# Substitutions in a minibinder against a deaminase domain

The starting design was a helical minibinder of 63 residues, set against a eukaryotic CMP/dCMP-type deaminase domain-containing protein.

Target sequence: MKIMTQQKDQYFMKEAIKEAEKCIPIKTAFCVGAIIVKNGKIESRGFSRELPNNTHAEECALMKLSDIKTAIGAEIYTTMEPCSIRLSGKLPCVDRIIHSGIKRVILGVREPNTFVQCTGISTLKKHGIEVKIIQEMEKECLSIACKNHTEENLYIKKKY

Starting binder sequence: SELKEVLEVADDNGFDRFIDVNDPKNVKLLFEWYEEFKKAKSEKEKSELADKLLEKLIEHAKQ

Here is the predicted structure of the unmutated complex.
């Protein structure tokens, strides 16, 4: 049972990674991919900035569902921890996931330390959503997320 | 508020995570960027302004 679930989760995380690889990288934001899965089928896909106005991958995947009710009881695979705060005050992906009825979130890597502290995992768990991190894929997800980021970007992160 | 408006526009243009808004110098840089952003006519101009803002944020952070 657990071995088959781990194989399923790795398979779908690889599909989310393929979405993340579609991103046009920018130095100011991460490259993330997400898929929504229900009953073993991929219902939608999304990647960072796929849609206008700096949309996040999870938002894109949710918006592209043909029926939003499909999200009820579904799983989302995302290459990076969903954001819990946006500096702009836009609705963060954690809240979008909570309101959608998704029951399980599988992620590749935690959001790296920045000036904005992400509490996505803890917030999801507080709302009764199962959260799993695929530790075997953390380095790959991080490398893709930070594509075209420089050592100077890291200096900003460390300084603050 | 005016800061909220500037942050919404910055977010729309790819600035999610790398701006410490508790630093008054960064807030000043954001407002200066926004004044030039409002004058921009092309995506190329907007891209150049974003690169300049990032460079200034990095330069300040090194101090």
């Amino acid at each position: 049972m657990k071995i088959m679930t781990q194989q399923k989760d790795q398979y779908f995380m690889k599909e989310a990674i393929k979405e993340a690889e579609k991103c046009i990288p920018i130095k100011t934001a991460f490259c993330v991919g997400a898929i929504i899965v229900k009953n073993g089928k991929i219902e939608s896909r999304g990647f960072s900035r796929e849609l206008p106005n700096n949309t996040h991958a999870e938002e894109c995947a949710l918006m592209k569902l043909s029926d939003i009710k499909t999200a009820i009881g579904a799983e989302i695979y995302t290459t990076m921890e969903p954001c819990s705060i946006r500096l702009s005050g836009k609705l963060p992906c954690v809240d979008r996931i909570i309101h959608s009825g998704i029951k399980r979130v599988i992620l590749g890597v935690r959001e790296p330390n920045t000036f904005v502290q992400c509490t996505g995992i803890s917030t999801l768990k507080k709302h009764g959503i199962e959260v799993k991190i695929i530790q075997e894929m953390e380095k790959e997800c991080l490398s893709i997320a930070c594509k075209n980021h420089t050592e100077e970007n890291l200096y900003i992160k460390k300084k603050y | 508020s005016e800061l909220k408006e500037v942050l919404e526009v910055a977010d729309d243009n790819g600035f999610d995570r790398f701006i410490d808004v508790n630093d008054p110098k960064n807030v000043k840089l954001l407002f200066e960027w926004y004044e030039e952003f409002k004058k921009a006519k092309s995506e190329k101009e907007k891209s150049e302004l974003a690169d300049k803002l990032l460079e200034k944020l990095i330069e300040h952070a090194k101090q």

The binder met the target through helix 1, the following loop and helix 3. On helix 1, D11 formed salt bridges with target R86 and K90 and hydrogen bonds with target N54 and S88. In the loop, D16 hydrogen-bonded to target N54 and H56, R17 paired with target E111, and F18 lay against target T28, F30, T114 and K157. Helix 3 reached target K27 and T28 and the helix bearing target E152, Y155 and I156.

All structures and changes in binding described here were predicted by computation, and none was measured. Each variant carried substitutions in the binder and was compared with the baseline, the best design up to that point.

## D11->L, F15->M and I19->A

The variant with D11->L, F15->M and I19->A was far inferior by the score. It could not be placed on the target with confidence. Leucine lacks the carboxylate that had engaged target R86 and K90, a plausible cause, although the two loop substitutions may have contributed.

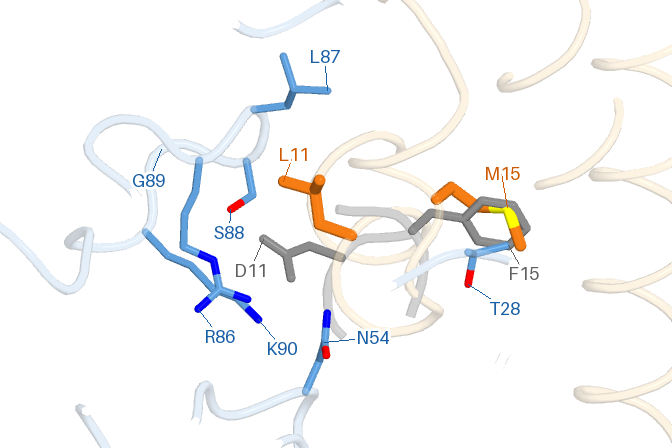
D11->L and F15->M, laid onto the earlier pose near target T28, R86 and K90, with old side chains gray, new ones orange and target residues blue. In every panel, a dashed line is a polar contact in that particular model; the discussion ignores those that don't recur across predictions.

## F15->L and L54->A

Pairing F15->L with L54->A gave an inferior score. Leucine at 15 still rested on target T28, but alanine at 54 lost the packing on target K27 and only grazed T28. Binder D16 also lost its hydrogen bond to target H56. A new salt bridge from binder E55 to target K27 apparently did not compensate.

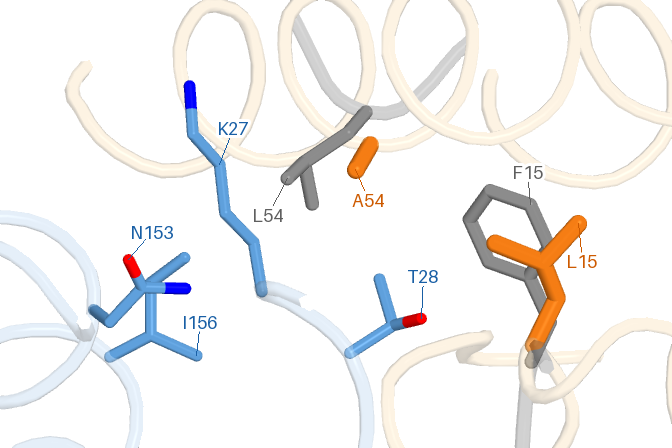
L54->A and F15->L beside target K27, T28, N153 and I156.

## L7->P and D23->E

L7->P with D23->E also scored as inferior. Proline made closer contact with target L87, while position 23 stayed out of the interface. Proline tends to distort helices, which may explain why the contacts of binder D11 were rearranged and D12 came away from target N53.

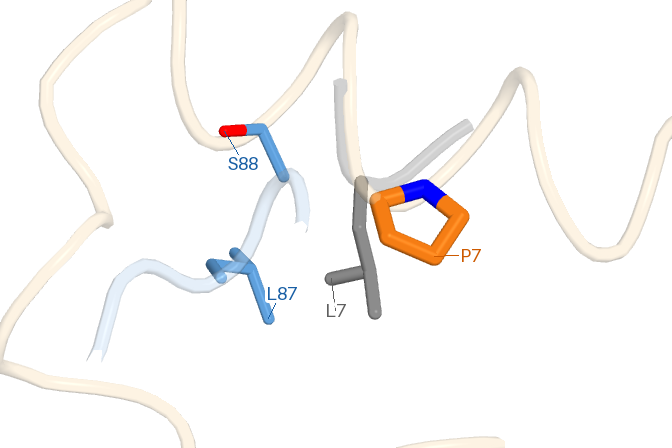
L7->P beside target L87 and S88.

## R17->Y, F18->D and L49->A

By the score, the combination of R17->Y, F18->D and L49->A was superior, and it became the baseline. The pose shifted. Position 17 gave up its salt bridge with target E111, and the tyrosine instead lay against target T28, T114 and F115 and hydrogen-bonded to N153. Aspartate at 18 touched target V116, and position 49 made no lasting contact. The new ring seemed to take over part of the role of binder F18, though its contribution was not isolated.

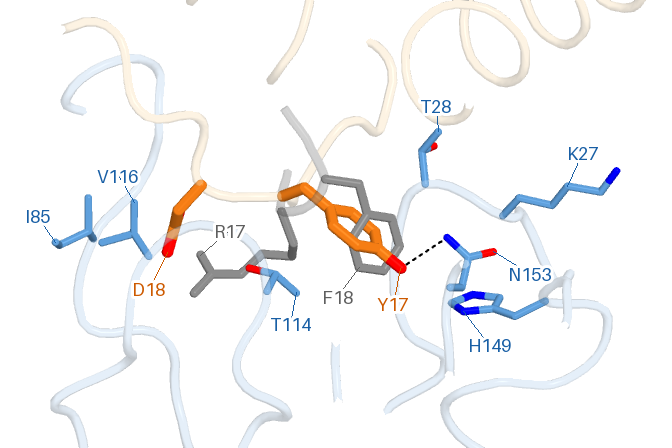
R17->Y and F18->D among target T28, T114, V116 and N153.

## D16->E, A50->H and D51->E

With D16->E, A50->H and D51->E, the design was far inferior by the score. The longer acid at 16 kept a hydrogen bond to target H56 but lost the one to N54, and binder D11 lost its salt bridge with target K90. Contacts at 50 and 51 were unchanged, so disruption around position 16 was the likelier cause.

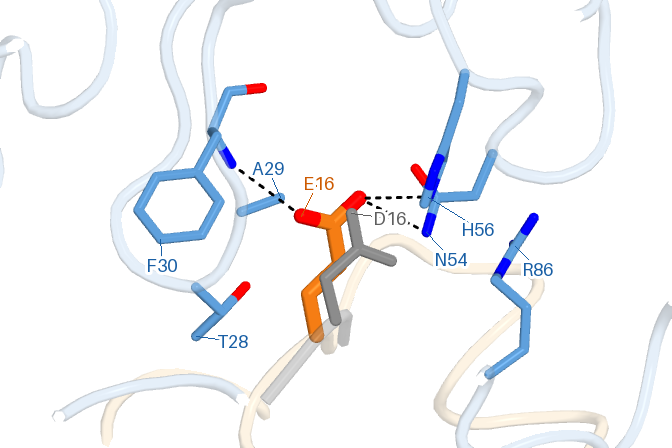
D16->E near target T28, F30, N54 and H56.

## D12->K, L54->W and L57->F

D12->K, L54->W and L57->F produced a far inferior score. Lysine at 12 replaced a salt bridge to target K90 with a like charge, and phenylalanine at 57 made only glancing contact with target F115. Tryptophan at 54 reached target N153 and I156 but left K27. Its added contacts did not rescue the variant, perhaps because the large rings fitted poorly.

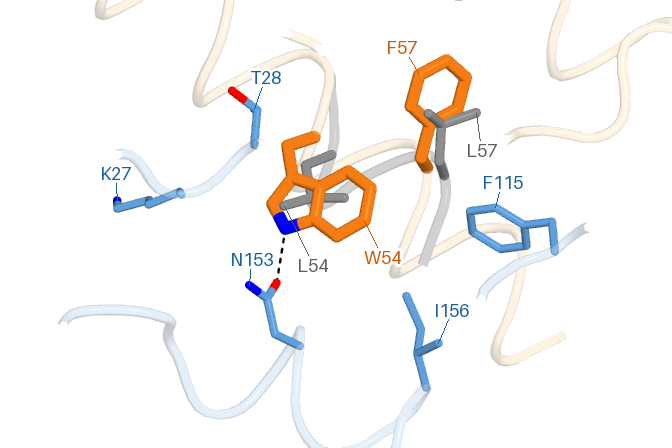
L54->W and L57->F near target K27, F115, N153 and I156.

## K4->T, D11->Y and D16->H

The score rated K4->T, D11->Y and D16->H together as far inferior. No reliable binding arrangement emerged. Binder K4 had scarcely met target S88, so the probable cause was the replacement of two small, hydrogen-bonded acids with rings.

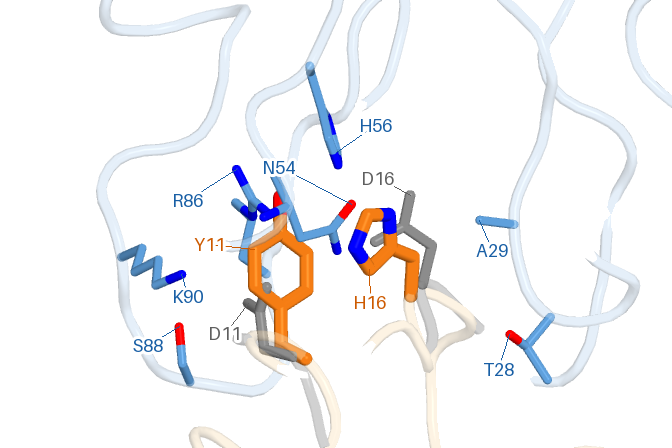
D11->Y and D16->H, laid onto the earlier pose near target N54, H56, R86 and K90.

## D16->E and Y17->A

D16->E alongside Y17->A was inferior by the score. This time glutamate preserved the contacts of position 16, including hydrogen bonds to target N54 and H56. Alanine at 17 made only a backbone hydrogen bond with target T28, which pointed to the missing ring as the main cost.

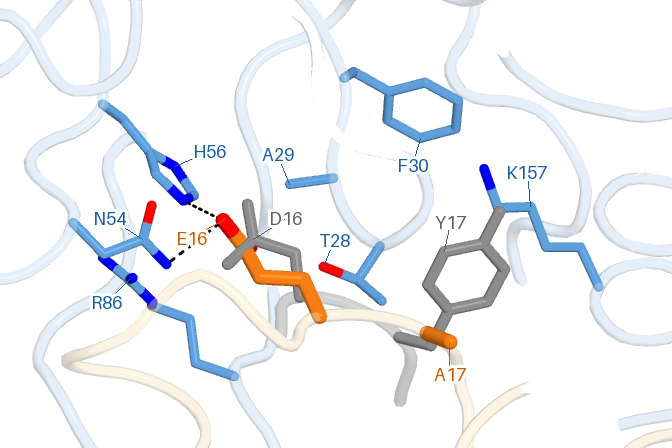
D16->E and Y17->A near target T28, N54 and H56.

## Y17->S and L54->Y

For Y17->S with L54->Y, the score was far inferior. Serine hydrogen-bonded to the backbone of target T28 but was too small to cover T114 and F115. Tyrosine at 54 gained a hydrogen bond to target N153 while also leaving F115. Polar contacts appeared to be a poor exchange for this hydrophobic packing.

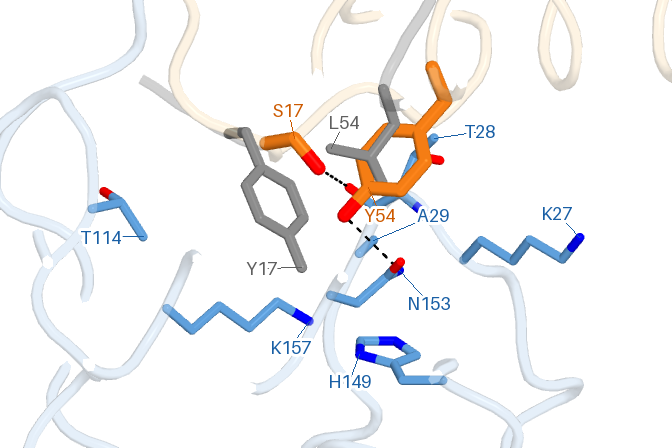
Y17->S and L54->Y near target K27, T28, T114 and N153.

## L7->A, D16->N and D51->A

Combining L7->A, D16->N and D51->A left the design far inferior by the score. Position 7 still touched target L87, and asparagine at 16 kept the hydrogen bonds to target N54 and H56. However, alanine at 51 lost the salt bridge to target K27, and binder D11 lost its own to K90. Removing two acids from beside a positively charged surface may have been the problem.

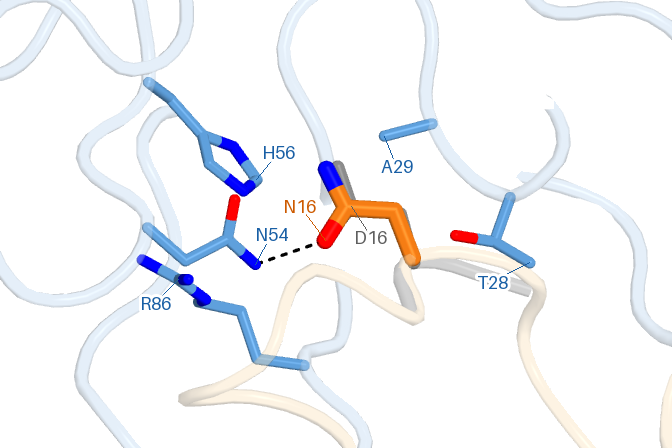
D16->N near target T28, N54, H56 and R86.

## D11->S and D16->N

D11->S plus D16->N scored as far inferior. The binder had no dependable placement. Since the previous variant had held a pose with asparagine at 16, the result suggested a particular need for the acid at 11, whose salt bridges serine cannot make.

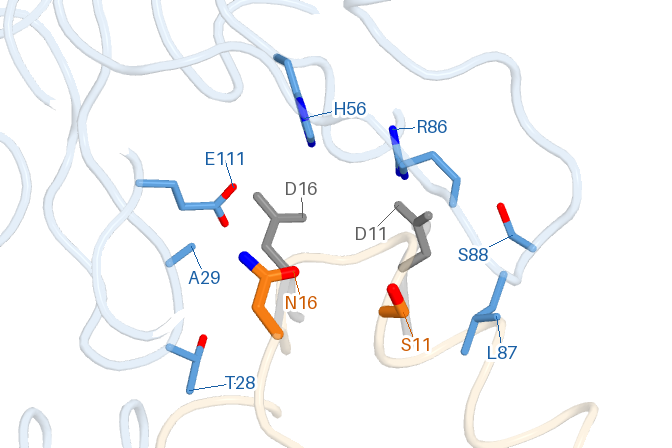
D16->N and D11->S with target T28, H56, R86 and S88.

## Y17->E, D18->W and I19->Y

A far inferior score followed Y17->E, D18->W and I19->Y. Glutamate at 17 sat near target E111, where repulsion would be expected. Tryptophan at 18 reached target T28, H149, N153 and K157, and position 19 stayed on L87. The pose moved, breaking hydrogen bonds from binder D11 to target N54 and from the binder D16 backbone to target T28.

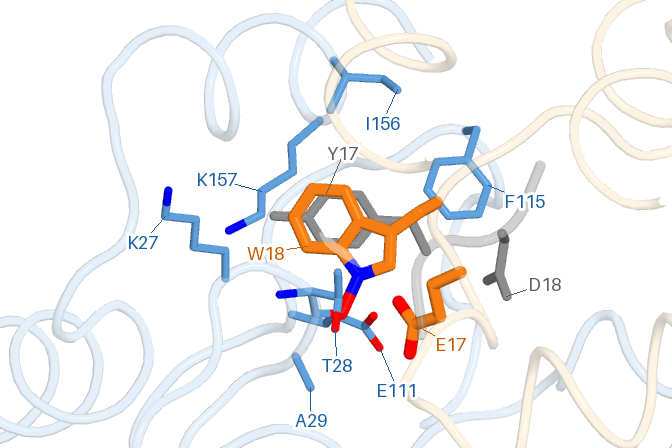
Y17->E and D18->W near target T28, E111, F115 and K157.

## S47->R and E59->K

S47->R and E59->K made the design superior by the score, and both were carried into the new baseline. Serine at 47 had made no stable contact, whereas the long arginine lay against target I26 and hydrogen-bonded to T28. Position 59 remained away from the target, making arginine the likelier source of the gain.

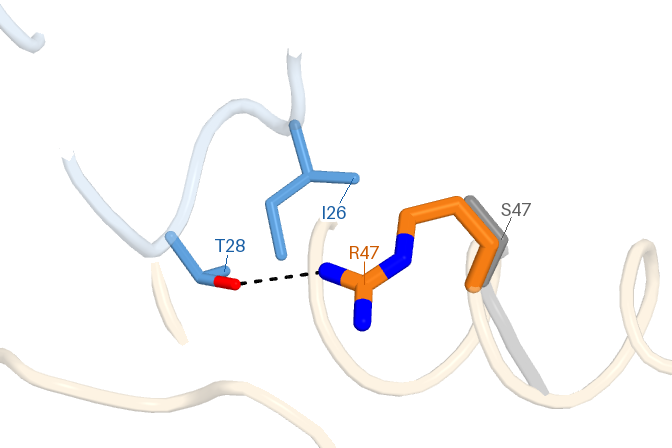
S47->R beside target I26 and T28.

## D16->K and R47->A

The variant carrying D16->K and R47->A was far inferior by the score. Its position on the target was uncertain. Lysine put a long, positive side chain where a short acid had bonded to target N54 and H56, and alanine removed the reach toward target I26. Both could have mattered.

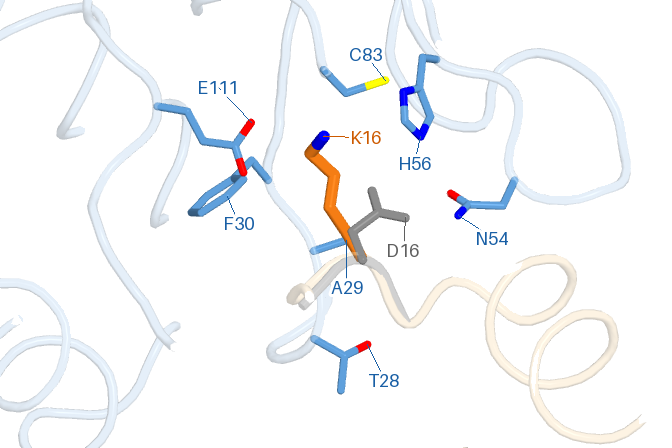
D16->K with target T28, F30, N54 and H56.

## I19->V and R47->D

I19->V with R47->D proved far inferior in score. Valine kept the contact with target L87, but aspartate at 47 engaged neither target I26 nor T28, and binder K62 left target Y155. These losses did not fully explain so large a drop.

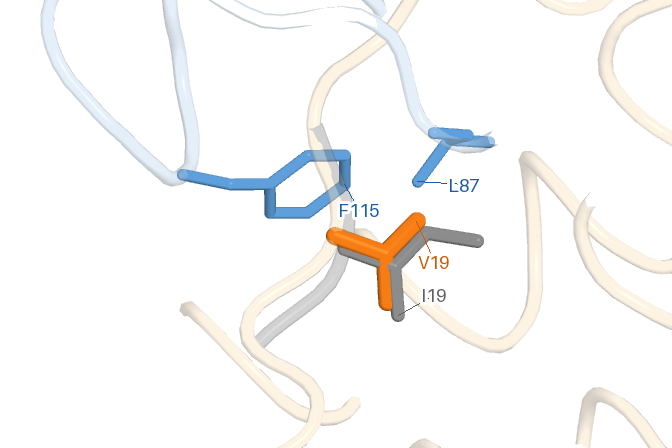
I19->V beside target L87 and F115.

## Y17->F and K62->L

Y17->F and K62->L left the score about level, and the baseline was kept. Phenylalanine lost the hydrogen bond to target N153 but still covered T28, T114 and F115, adding A29 and F30. Leucine at 62 rested on target Y155 and I156. The ring at 17 thus seemed more important than its hydroxyl.

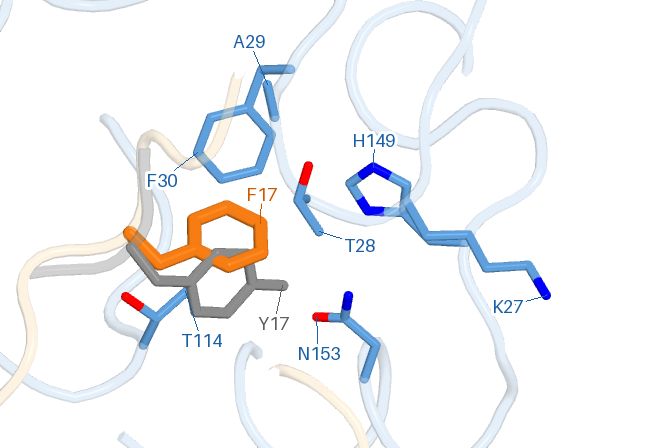
Y17->F among target T28, F30, T114 and N153.

## D18->V, R47->F and L57->W

With D18->V, R47->F and L57->W, the score was essentially unchanged, so none was retained. Valine at 18 only brushed the target. Phenylalanine at 47 kept the packing on target I26 without the hydrogen bond to T28, and tryptophan at 57 moved from target F115 to I156. New contacts from binder D11, D12 and F15 may have offset the losses.

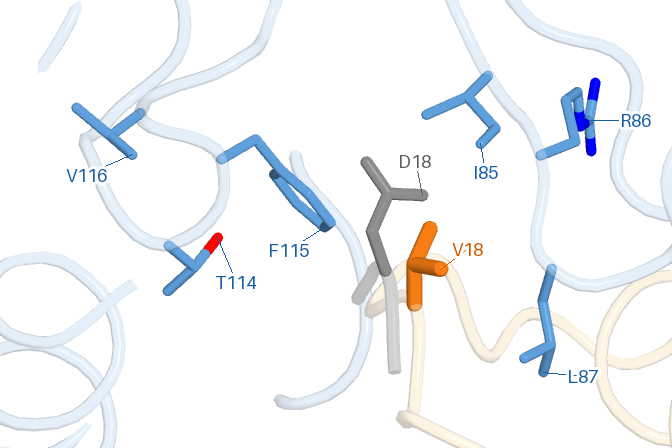
D18->V near target I85, L87, F115 and V116.

## E8->K, D12->E and K62->R

E8->K, D12->E and K62->R scored on a par with the baseline, which stayed in place. Position 8 still touched target S88. Glutamate at 12 lost the salt bridge to target K90, while arginine at 62 gained one with target E152, possibly an even trade.

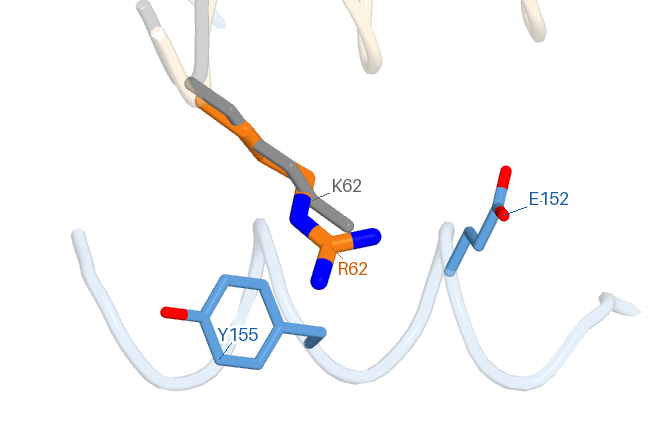
K62->R beside target E152 and Y155.

## The final design and what the target favors

The best design carried R17->Y, F18->D, S47->R, L49->A and E59->K. It was far superior to the start by the score, and its interface was predicted with confidence.

Final binder sequence: SELKEVLEVADDNGFDYDIDVNDPKNVKLLFEWYEEFKKAKSEKEKREAADKLLEKLIKHAKQ

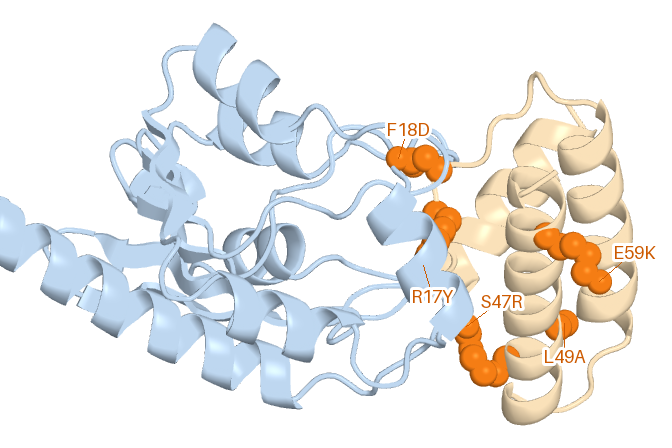
The final complex, with the target pale blue, the binder pale orange and the side chains that differ from the start as orange spheres.

Although substitutions were never tested singly, the predictions favored aspartate at binder position 11, facing target R86 and K90, and at 16, facing target N54 and H56. Every variant that replaced either was inferior. They also favored an aromatic ring at 17, tyrosine or phenylalanine, over target T28, T114 and F115.

On helix 3, the preferred side chains were leucine at 54, against target T28 and F115, and one large enough at 47 to reach target I26, such as arginine or phenylalanine. An acid at 51 beside target K27 appeared useful too. Binder positions 8, 18 and 62 were more tolerant.

The predictions argued against removing either of the two central aspartates, placing a small or acidic residue at 17 or 47, using alanine or a bulky ring at 54, and putting proline in helix 1.